Scientist: The target is the aliphatic sulfonate ABC transporter substrate-binding protein from the Burkholderia cepacia complex.

Target sequence: MRKGHTLRIGYQKGTPLMLLKAQCTLVKPLAARGFDLAWTEFPAGPPLLEAMNAGSIDLGYTGSPPPIFAQAEGSRIVYLAAEPAGPHNEAIVVPDGSPLKTVADLKGRTVAFARGSSSNYLIVAALEKAGLKYADVKPAFLMPADARAAFEGGKVDAWVIWGPYLAVVQQTLGVRTIADYSSGIVQPFSFFLGAQDFAKAHPDALSDVLSAVARGDA

Starting minibinder: EDFFISKSNKFLIDDLPSLLVKDKKQIIKFAKSGKYSKDLIDKVQKFFKSVEEIASDEKFRKKIK

Predicted complex (target, then binder):
């Protein structure tokens, strides 16, 4: 019978918390502490942190920019841990048949990405390294599913995307990567974040989650 | 306010303030070049000022640990 304690976890596809959900290794440890688990999937970091700020989730994992902006705006969110991103986890892609070959070729082009995400950070940093300004491109602020539809339908010239979304389009043939983290553009980290009041009240529950993630990363 | 851990929190954030400071220049450029308000950009700059103080403050770092 439930006790009224719930640990509400927000995750994105292809991230450590999704893998942990699939492993089901938290159920017994958290039940021993009087918690059941609730999982919510988010399309990107910004909506995940909006939900955390609104009191809808207690724990999440995002790239670097979302928690910086959330905390700058006074959200009661705390950093719990950090994890480096792999060099190919996120990329700027174009269709194989595209005449666009370099980041410099994006001048005047329409580029899809989730606003305020790590993809937004990547495109700005890539443009700067190429000697361009963010104003030199036309952003199409779209979440991954809509961005994929626009990209596959030829409605945008390039797409900045991560994780399983990137892997799927790379495997289906027909895209080229024109930039990712391997060129030293940025050194991104991803972060585990907690609602401040929950982290203060239940630090041992969050510690169990982070310990399970650390074992799963092995 | 507390950006990382309350005094009673047992979570490890060793080097997190220093890690965030490494990204400061690129995040501020991102905010200024993007479609963010001047008010938000100012708040991001104030956030990084606070993080830099935490990263350099030996006394505060002892409280986190």
């Amino acid at each position: 019978m439930r006790k009224g304690h719930t640990l509400r976890i927000g995750y994105q596809k292809g991230t450590p918390l999704m893998l942990l959900k699939a492993q089901c290794t938290l159920v017994k440890p958290l039940a021993a502490r009087g918690f059941d688990l609730a999982w919510t999937e988010f399309p990107a970091g910004p909506p995940l942190l909006e939900a955390m700020n609104a009191g809808s989730i207690d724990l999440g994992y995002t790239g670097s920019p979302p928690p910086i902006f959330a905390q700058a705006e006074g959200s009661r969110i705390v950093y719990l841990a950090a994890e480096p991103a792999g060099p190919h986890n996120e990329a700027i892609v174009v269709p194989d048949g595209s005449p666009l070959k370099t980041v410099a070729d994006l001048k005047g082009r329409t580029v899809a990405f989730a606003r305020g995400s790590s993809s937004n950070y990547l495109i700005v940093a890539a443009l700067e390294k190429a000697g361009l300004k963010y104003a030199d491109v036309k952003p199409a602020f779209l979440m991954p599913a809509d961005a994929r539809a626009a990209f596959e339908g030829g409605k945008v010239d390039a797409w900045v995307i991560w994780g399983p979304y990137l892997a799927v389009v790379q495997q289906t043939l027909g895209v080229r990567t024109i930039a990712d983290y391997s060129s030293g553009i940025v050194q991104p980290f991803s972060f585990f974040l907690g609602a401040q009041d929950f982290a203060k009240a239940h630090p041992d529950a969050l510690s169990d989650v982070l310990s399970a993630v650390a074992r799963g990363d092995a | 306010e507390d950006f990382f851990i309350s005094k009673s929190n047992k979570f490890l954030i060793d080097d997190l303030p220093s890690l965030l400071v490494k990204d400061k220049k690129q995040i501020i450029k991102f905010a200024k070049s993007g479609k963010y308000s001047k008010d938000l950009i100012d708040k991001v700059q104030k956030f990084f000022k606070s993080v830099e103080e935490i990263a350099s403050d030996e006394k505060f770092r002892k409280k986190i640990k």

Colleague: All the structures and binding outcomes here are computed predictions, not measurements.

Scientist: Tell me whether S33N, in the binder's first helix, affects predicted binding.

Colleague: It doesn't appear to. Ser33 rests against the target's Tyr134, and asparagine does the same, while the binder's Phe30 picks up a contact with target Gly116. Either small polar side chain seems to serve here. The starting design remains the parent, the best so far, on which the next mutation is made.

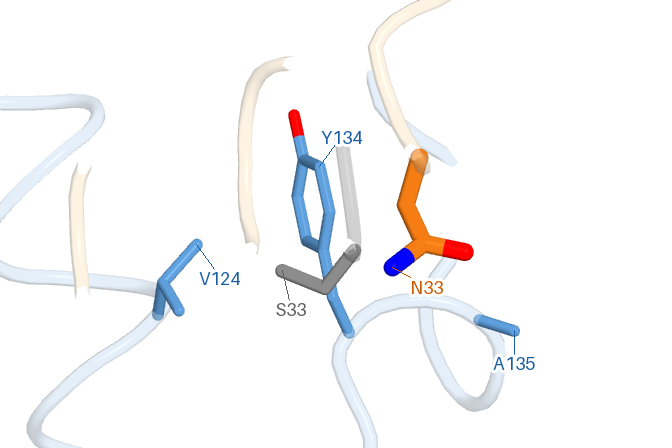
S33N near target Val124, Tyr134 and Ala135, with the old side chain in gray, the new one in orange and target residues in blue. Throughout, dashed lines are the polar contacts of just the one model drawn; only those that persist from model to model count as bonds in the text.

Scientist: Is predicted binding lower or higher after L19M/D23N, both in the first helix?

Colleague: Lower. In the parent, Leu19 packs against target Phe189, and Asp23 only grazes target Ser64 and Tyr121. The new design has no reliable placement on the target, so there are no new contacts to compare. Trading branched leucine for flexible methionine could matter, as could removing the aspartate's charge. Neither is kept.

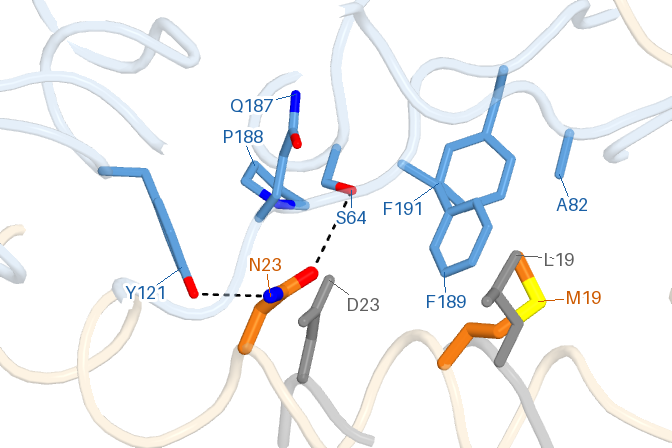
L19M/D23N beside target Ser64, Tyr121, Pro188, Phe189 and Phe191.

Scientist: Could F30Y, further along that helix, boost the modelled affinity?

Colleague: No, it likely reduces it. Phe30 nestles among the target's Pro65, Phe69, Asn120, Tyr121 and Val124, and with tyrosine there, the complex can't be modelled with confidence. The only addition is a hydroxyl, so I infer that this largely hydrophobic pocket fits phenylalanine closely and lacks the room or the hydrogen-bond partner for it. Phe30 stays.

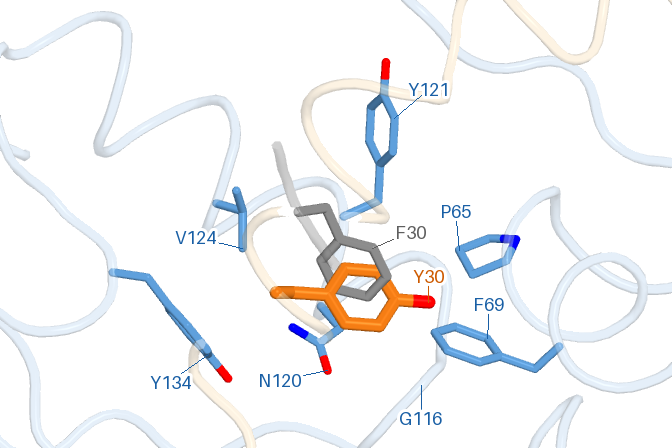
F30Y among target Pro65, Phe69, Asn120, Tyr121 and Val124.

Scientist: Would L19R/L20F, neighbours in the first helix, strengthen the predicted grip?

Colleague: No, the predicted grip weakens, and the binder's position becomes uncertain. The parent's Leu19 lies on target Phe189, and its Leu20 on target Tyr79 and Phe191. Arginine brings a charge to that aromatic surface and phenylalanine brings bulk. Either could be the trouble, and this design can't separate them. Both leucines stay.

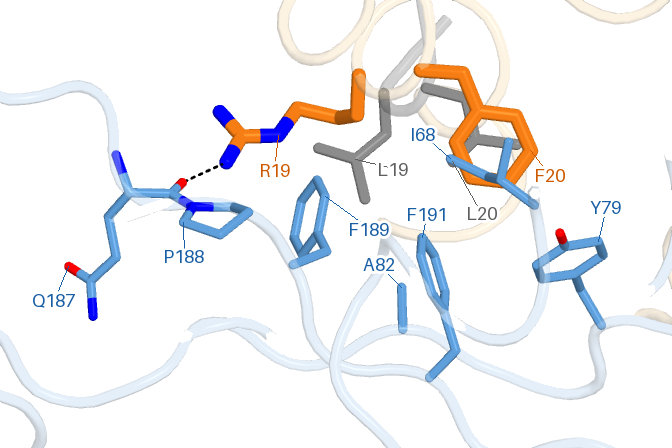
L19R/L20F near target Ile68, Tyr79, Phe189 and Phe191.

Scientist: Tell me whether F3N, in the binder's N-terminal loop, changes predicted binding.

Colleague: It seems to: predicted binding weakens. Phe3 leans on target Gln71 and makes a backbone hydrogen bond with target Tyr79, which lies in a strand. With asparagine, no convincing arrangement emerges. Asparagine could make the same backbone bond, so the ring probably matters, perhaps by holding the loop against the target. The parent is unchanged.

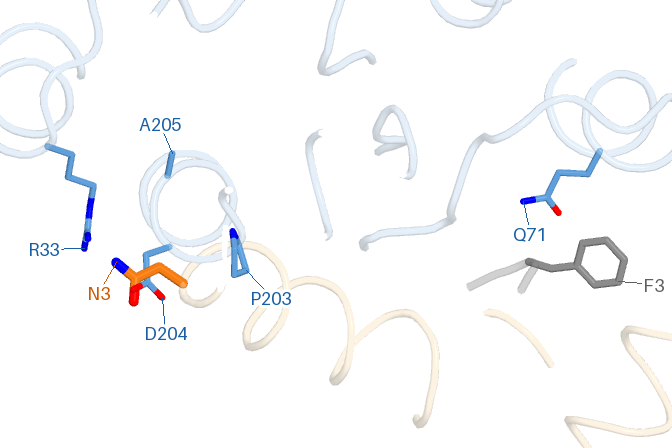
F3N laid onto the parent's pose, near target Gln71, Pro203 and Asp204.

Scientist: Is predicted binding lower or higher with L20F alone?

Colleague: Lower. Leu20's packing on target Tyr79 and Phe191 again gives way to a complex too uncertain to read. Both side chains are hydrophobic, so the likely problem is shape: a rigid ring may not fit where leucine does. L20F could therefore account for the earlier L19R/L20F result, which leaves the arginine's own effect unknown. Leu20 stays.

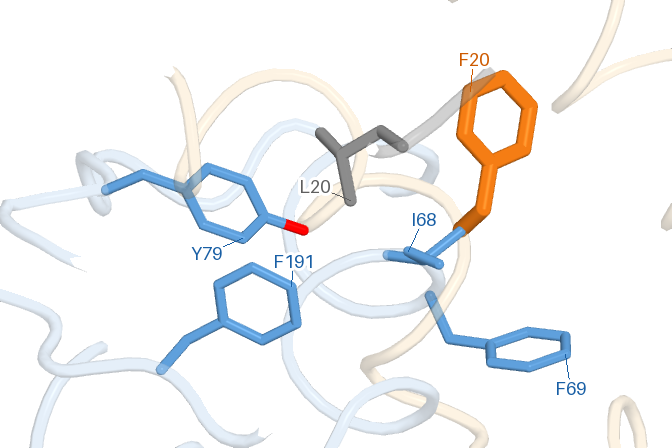
L20F laid onto the parent's pose, beside target Ile68, Phe69, Tyr79 and Phe191.

Scientist: Could L16I, also in the first helix, raise the modelled affinity?

Colleague: Yes, it likely does. Leu16 packs on the target's Ala81, Ala82 and Phe191. Isoleucine keeps those contacts and also reaches target Tyr79. It is the same size as leucine but branches closer to the backbone, which seems to suit this hydrophobic stretch of strands better. The L16I design becomes the parent.

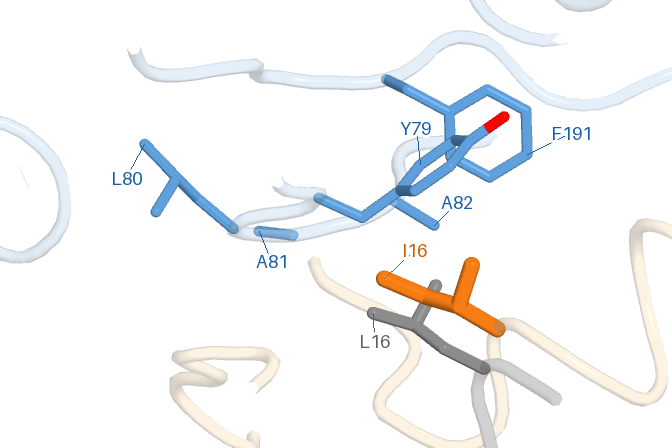
L16I against target Tyr79, Ala81, Ala82 and Phe191.

Scientist: Would F30S strengthen the binder's predicted hold?

Colleague: No, it is predicted to loosen it. Where phenylalanine fills the pocket, serine only brushes target Asn120, Tyr121 and Val124, and no longer reaches Pro65 or Phe69. Taken with F30Y, this suggests the site wants a large side chain with a nonpolar tip. The parent keeps Phe30.

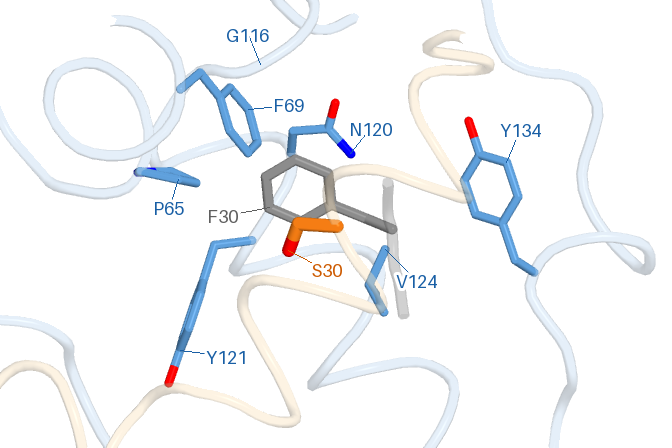
F30S among target Pro65, Phe69, Asn120, Tyr121 and Val124.

Scientist: Tell me whether I5V/D23K, in the N-terminal loop and first helix, affects predicted binding.

Colleague: It seems to: predicted binding falls. In this parent, Ile5 makes a backbone hydrogen bond with target Tyr79. Valine retains it and adds packing on target Val78 and Leu80. Asp23 now hydrogen-bonds to target Ser64 and lies against Tyr121 and Pro188. Lysine keeps that packing but swaps the Ser64 bond for one to the backbone of target Gln187.

Elsewhere, binder Phe11 gains contact with target Leu210, while binder Leu12 and Ile27 lose target Ala81 and Tyr121, respectively. The charge reversal is a plausible cause, but it isn't isolated, and neither mutation is carried forward.

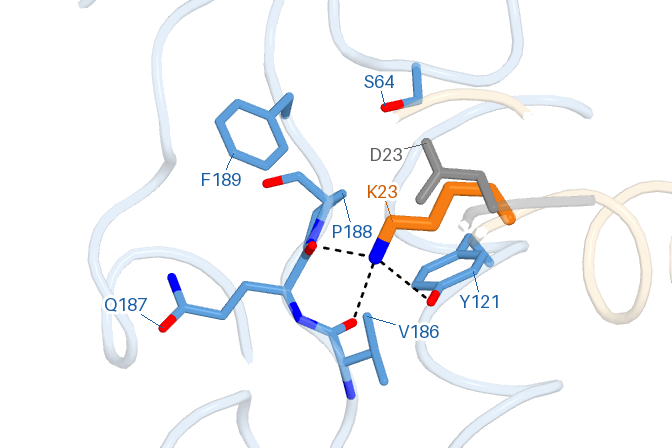
D23K near target Ser64, Tyr121, Gln187 and Pro188.

Scientist: Is predicted binding lower or higher after F48V, in the second helix?

Colleague: Much lower. Phe48 packs on target Ile68, whereas valine makes no lasting contact with the target. The losses spread: binder Leu12 comes away from target Phe192, Leu20 from Ile68, and Ile27 from Tyr121. That suggests the large ring also supports the binder's own fold, positioning the first helix, and that valine is too small for the job. Phe48 stays.

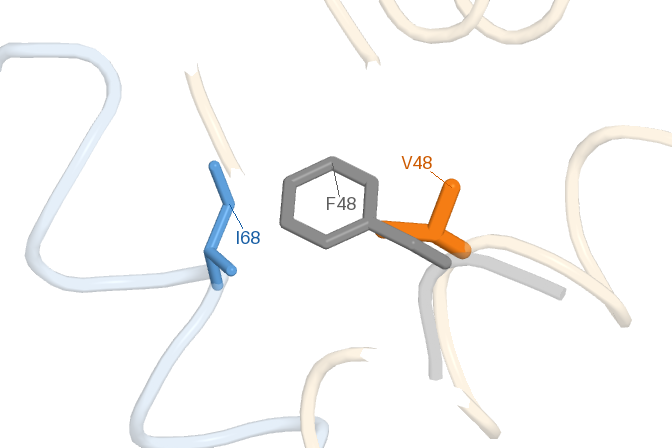
F48V beside target Ile68.

Scientist: Could D2F, near the N-terminus, boost the modelled affinity?

Colleague: Yes, it likely boosts it. In the parent, Asp2 merely skims target Ile77, Val78 and Gln196. Phe2 packs on target Gln71 and forms backbone hydrogen bonds with Gln71 and Tyr79. Its neighbours settle in too: binder Phe3 packs on Tyr79, and Phe4 packs on Val78 and bonds to the Tyr79 backbone.

Binder Leu12 loses touch with target Phe192, but the ring seems to anchor the loop along the target's strand better than the small, charged aspartate does. D2F joins L16I in the parent.

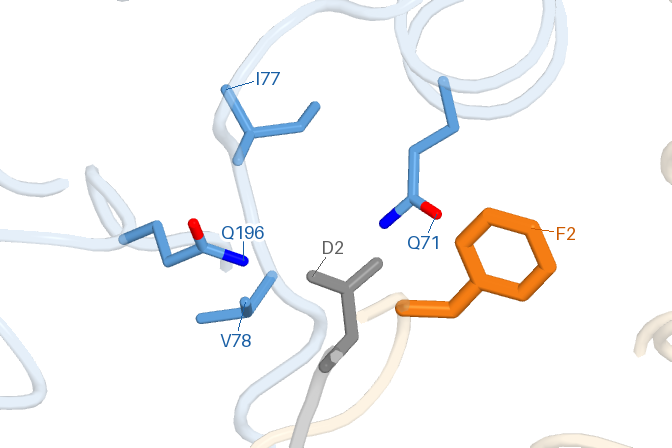
D2F near target Gln71, Ile77, Val78 and Gln196.

Scientist: Would Q26G, in the first helix, tighten the predicted grip?

Colleague: No, the predicted grip is far weaker. Gln26 packs on target Tyr121 and Ala125 and hydrogen-bonds to Glu128. With glycine, the binder has no dependable docked position. Glycine removes both the packing surface and the amide, and it tends to destabilize helices, so the interface and the fold may both suffer. Gln26 stays.

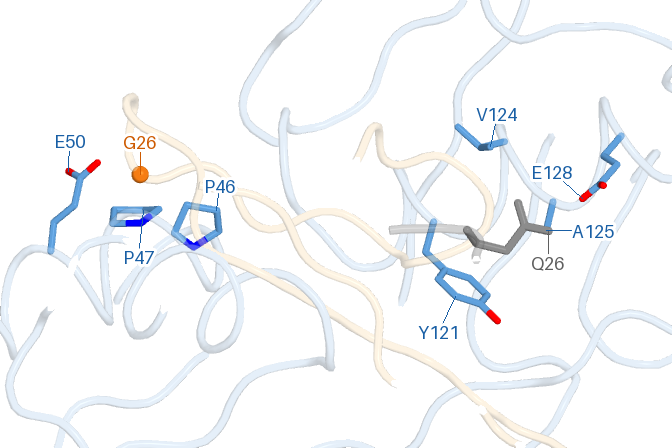
Q26G laid onto the parent's pose, near target Tyr121, Val124, Ala125 and Glu128.

Scientist: Tell me whether L12I/F47W, in the N-terminal loop and second helix, alters predicted binding.

Colleague: It seems to: predicted binding improves. Phe47 packs on target Ile68, Gln71 and Ala72. Tryptophan keeps those, extends to Tyr79 and hydrogen-bonds to Gln71, as its larger ring and NH group allow. Leu12, by contrast, gives up packing on target Ala81, Leu210 and Ala214, and isoleucine only grazes Leu80. Binder Phe4 gains target Lys200, while binder Val44 loses Ala72.

The contacts point toward the tryptophan, but with neither mutation made alone, the credit belongs to the pair. Both enter the parent.

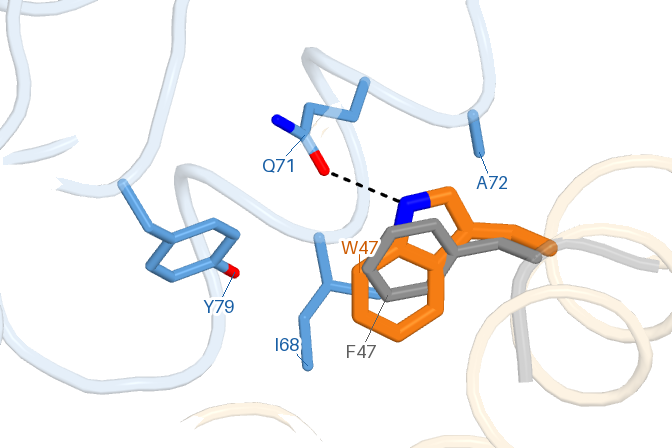
F47W against target Ile68, Gln71, Ala72 and Tyr79.

Scientist: Is predicted binding lower or higher after F3R/I5D, both in the N-terminal loop?

Colleague: Lower. Phe3 packs on target Tyr79, but arginine only just reaches Leu80. Position 5 has no persistent target contact as either isoleucine or aspartate. The loop's tip also lets go: binder Glu1 loses its backbone bond to target Gln196, and Phe2 loses its packing and bond with Gln71. This agrees with F3N in suggesting that position 3 needs its ring, although I5D may contribute. Neither is kept.

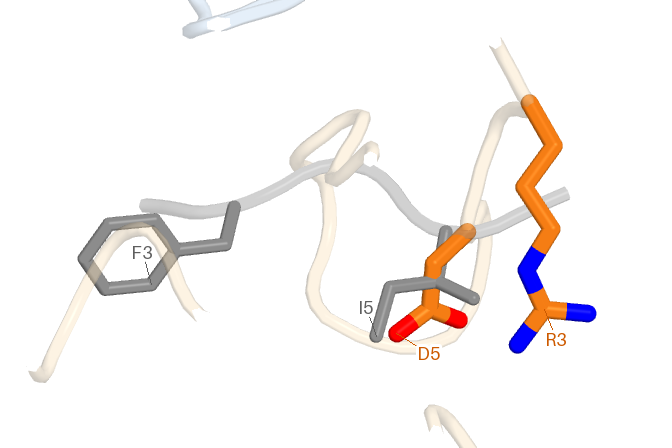
F3R/I5D with the parent laid onto the new pose, where no target residue is close enough to be drawn.

Scientist: Could Y36L, in the loop between the helices, raise the modelled affinity?

Colleague: No, binding likely stays level. Tyr36 packs on target Phe69 and Arg115 and hydrogen-bonds to the backbone of Gly116. Leucine keeps only the Phe69 contact. Binder Ile13 gains target Phe189, while binder Phe4 loses Lys200 and Asp23 loses Tyr121. The contacts don't fully explain why these losses cost so little, though hydrophobic cover for Phe69 may be what counts. The parent keeps Tyr36.

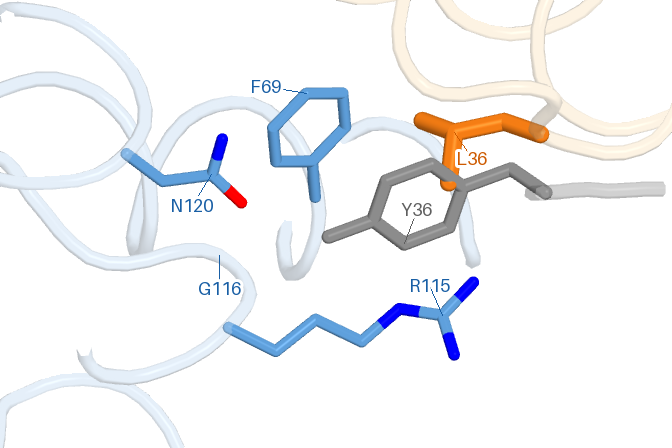
Y36L near target Phe69, Arg115, Gly116 and Asn120.

Scientist: Which design comes out best overall?

Colleague: The one carrying D2F/L12I/L16I/F47W. It is predicted to bind far better than the start, with a confidently modelled interface.

Final sequence: EFFFISKSNKFIIDDIPSLLVKDKKQIIKFAKSGKYSKDLIDKVQKWFKSVEEIASDEKFRKKIK

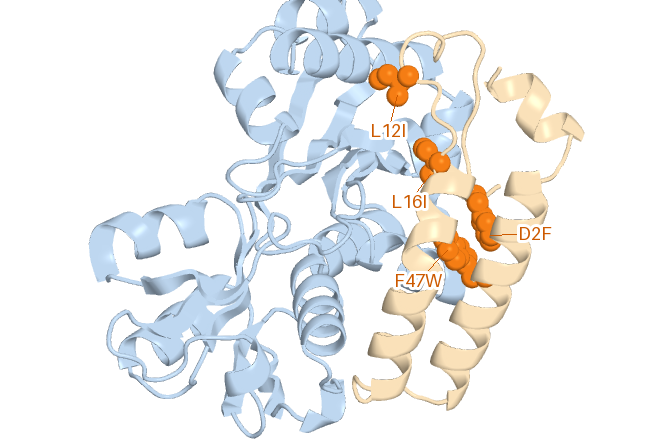
The whole final complex, with the target in pale blue, the binder in pale orange and side chains that differ from the start as orange spheres.

Scientist: What does this target want from a binder?

Colleague: The predictions favor closely fitted hydrophobic side chains. In the binder's N-terminal loop, that means phenylalanines at positions 2 and 3, with Phe2 and Phe4 making backbone bonds to target Tyr79. In the first helix, they favor Ile16 and Leu20 against target Tyr79 and Phe191, and Phe30 in the pocket between target Phe69 and Tyr121. In the second, they favor large aromatics over target Ile68: Phe48, and Trp47, whose advantage is seen only together with Ile12.

Among the binder's polar residues, Gln26 is worth keeping for its packing and its bond to target Glu128. Asp23 and the hydrophobic Leu19 are sensible to retain, though neither is changed alone. Positions 33 and 36 tolerate asparagine and leucine, respectively. The predictions argue against shrinking the anchors at 26, 30 and 48, putting a polar residue at 3, or adding a ring at 20 or a hydroxyl at 30.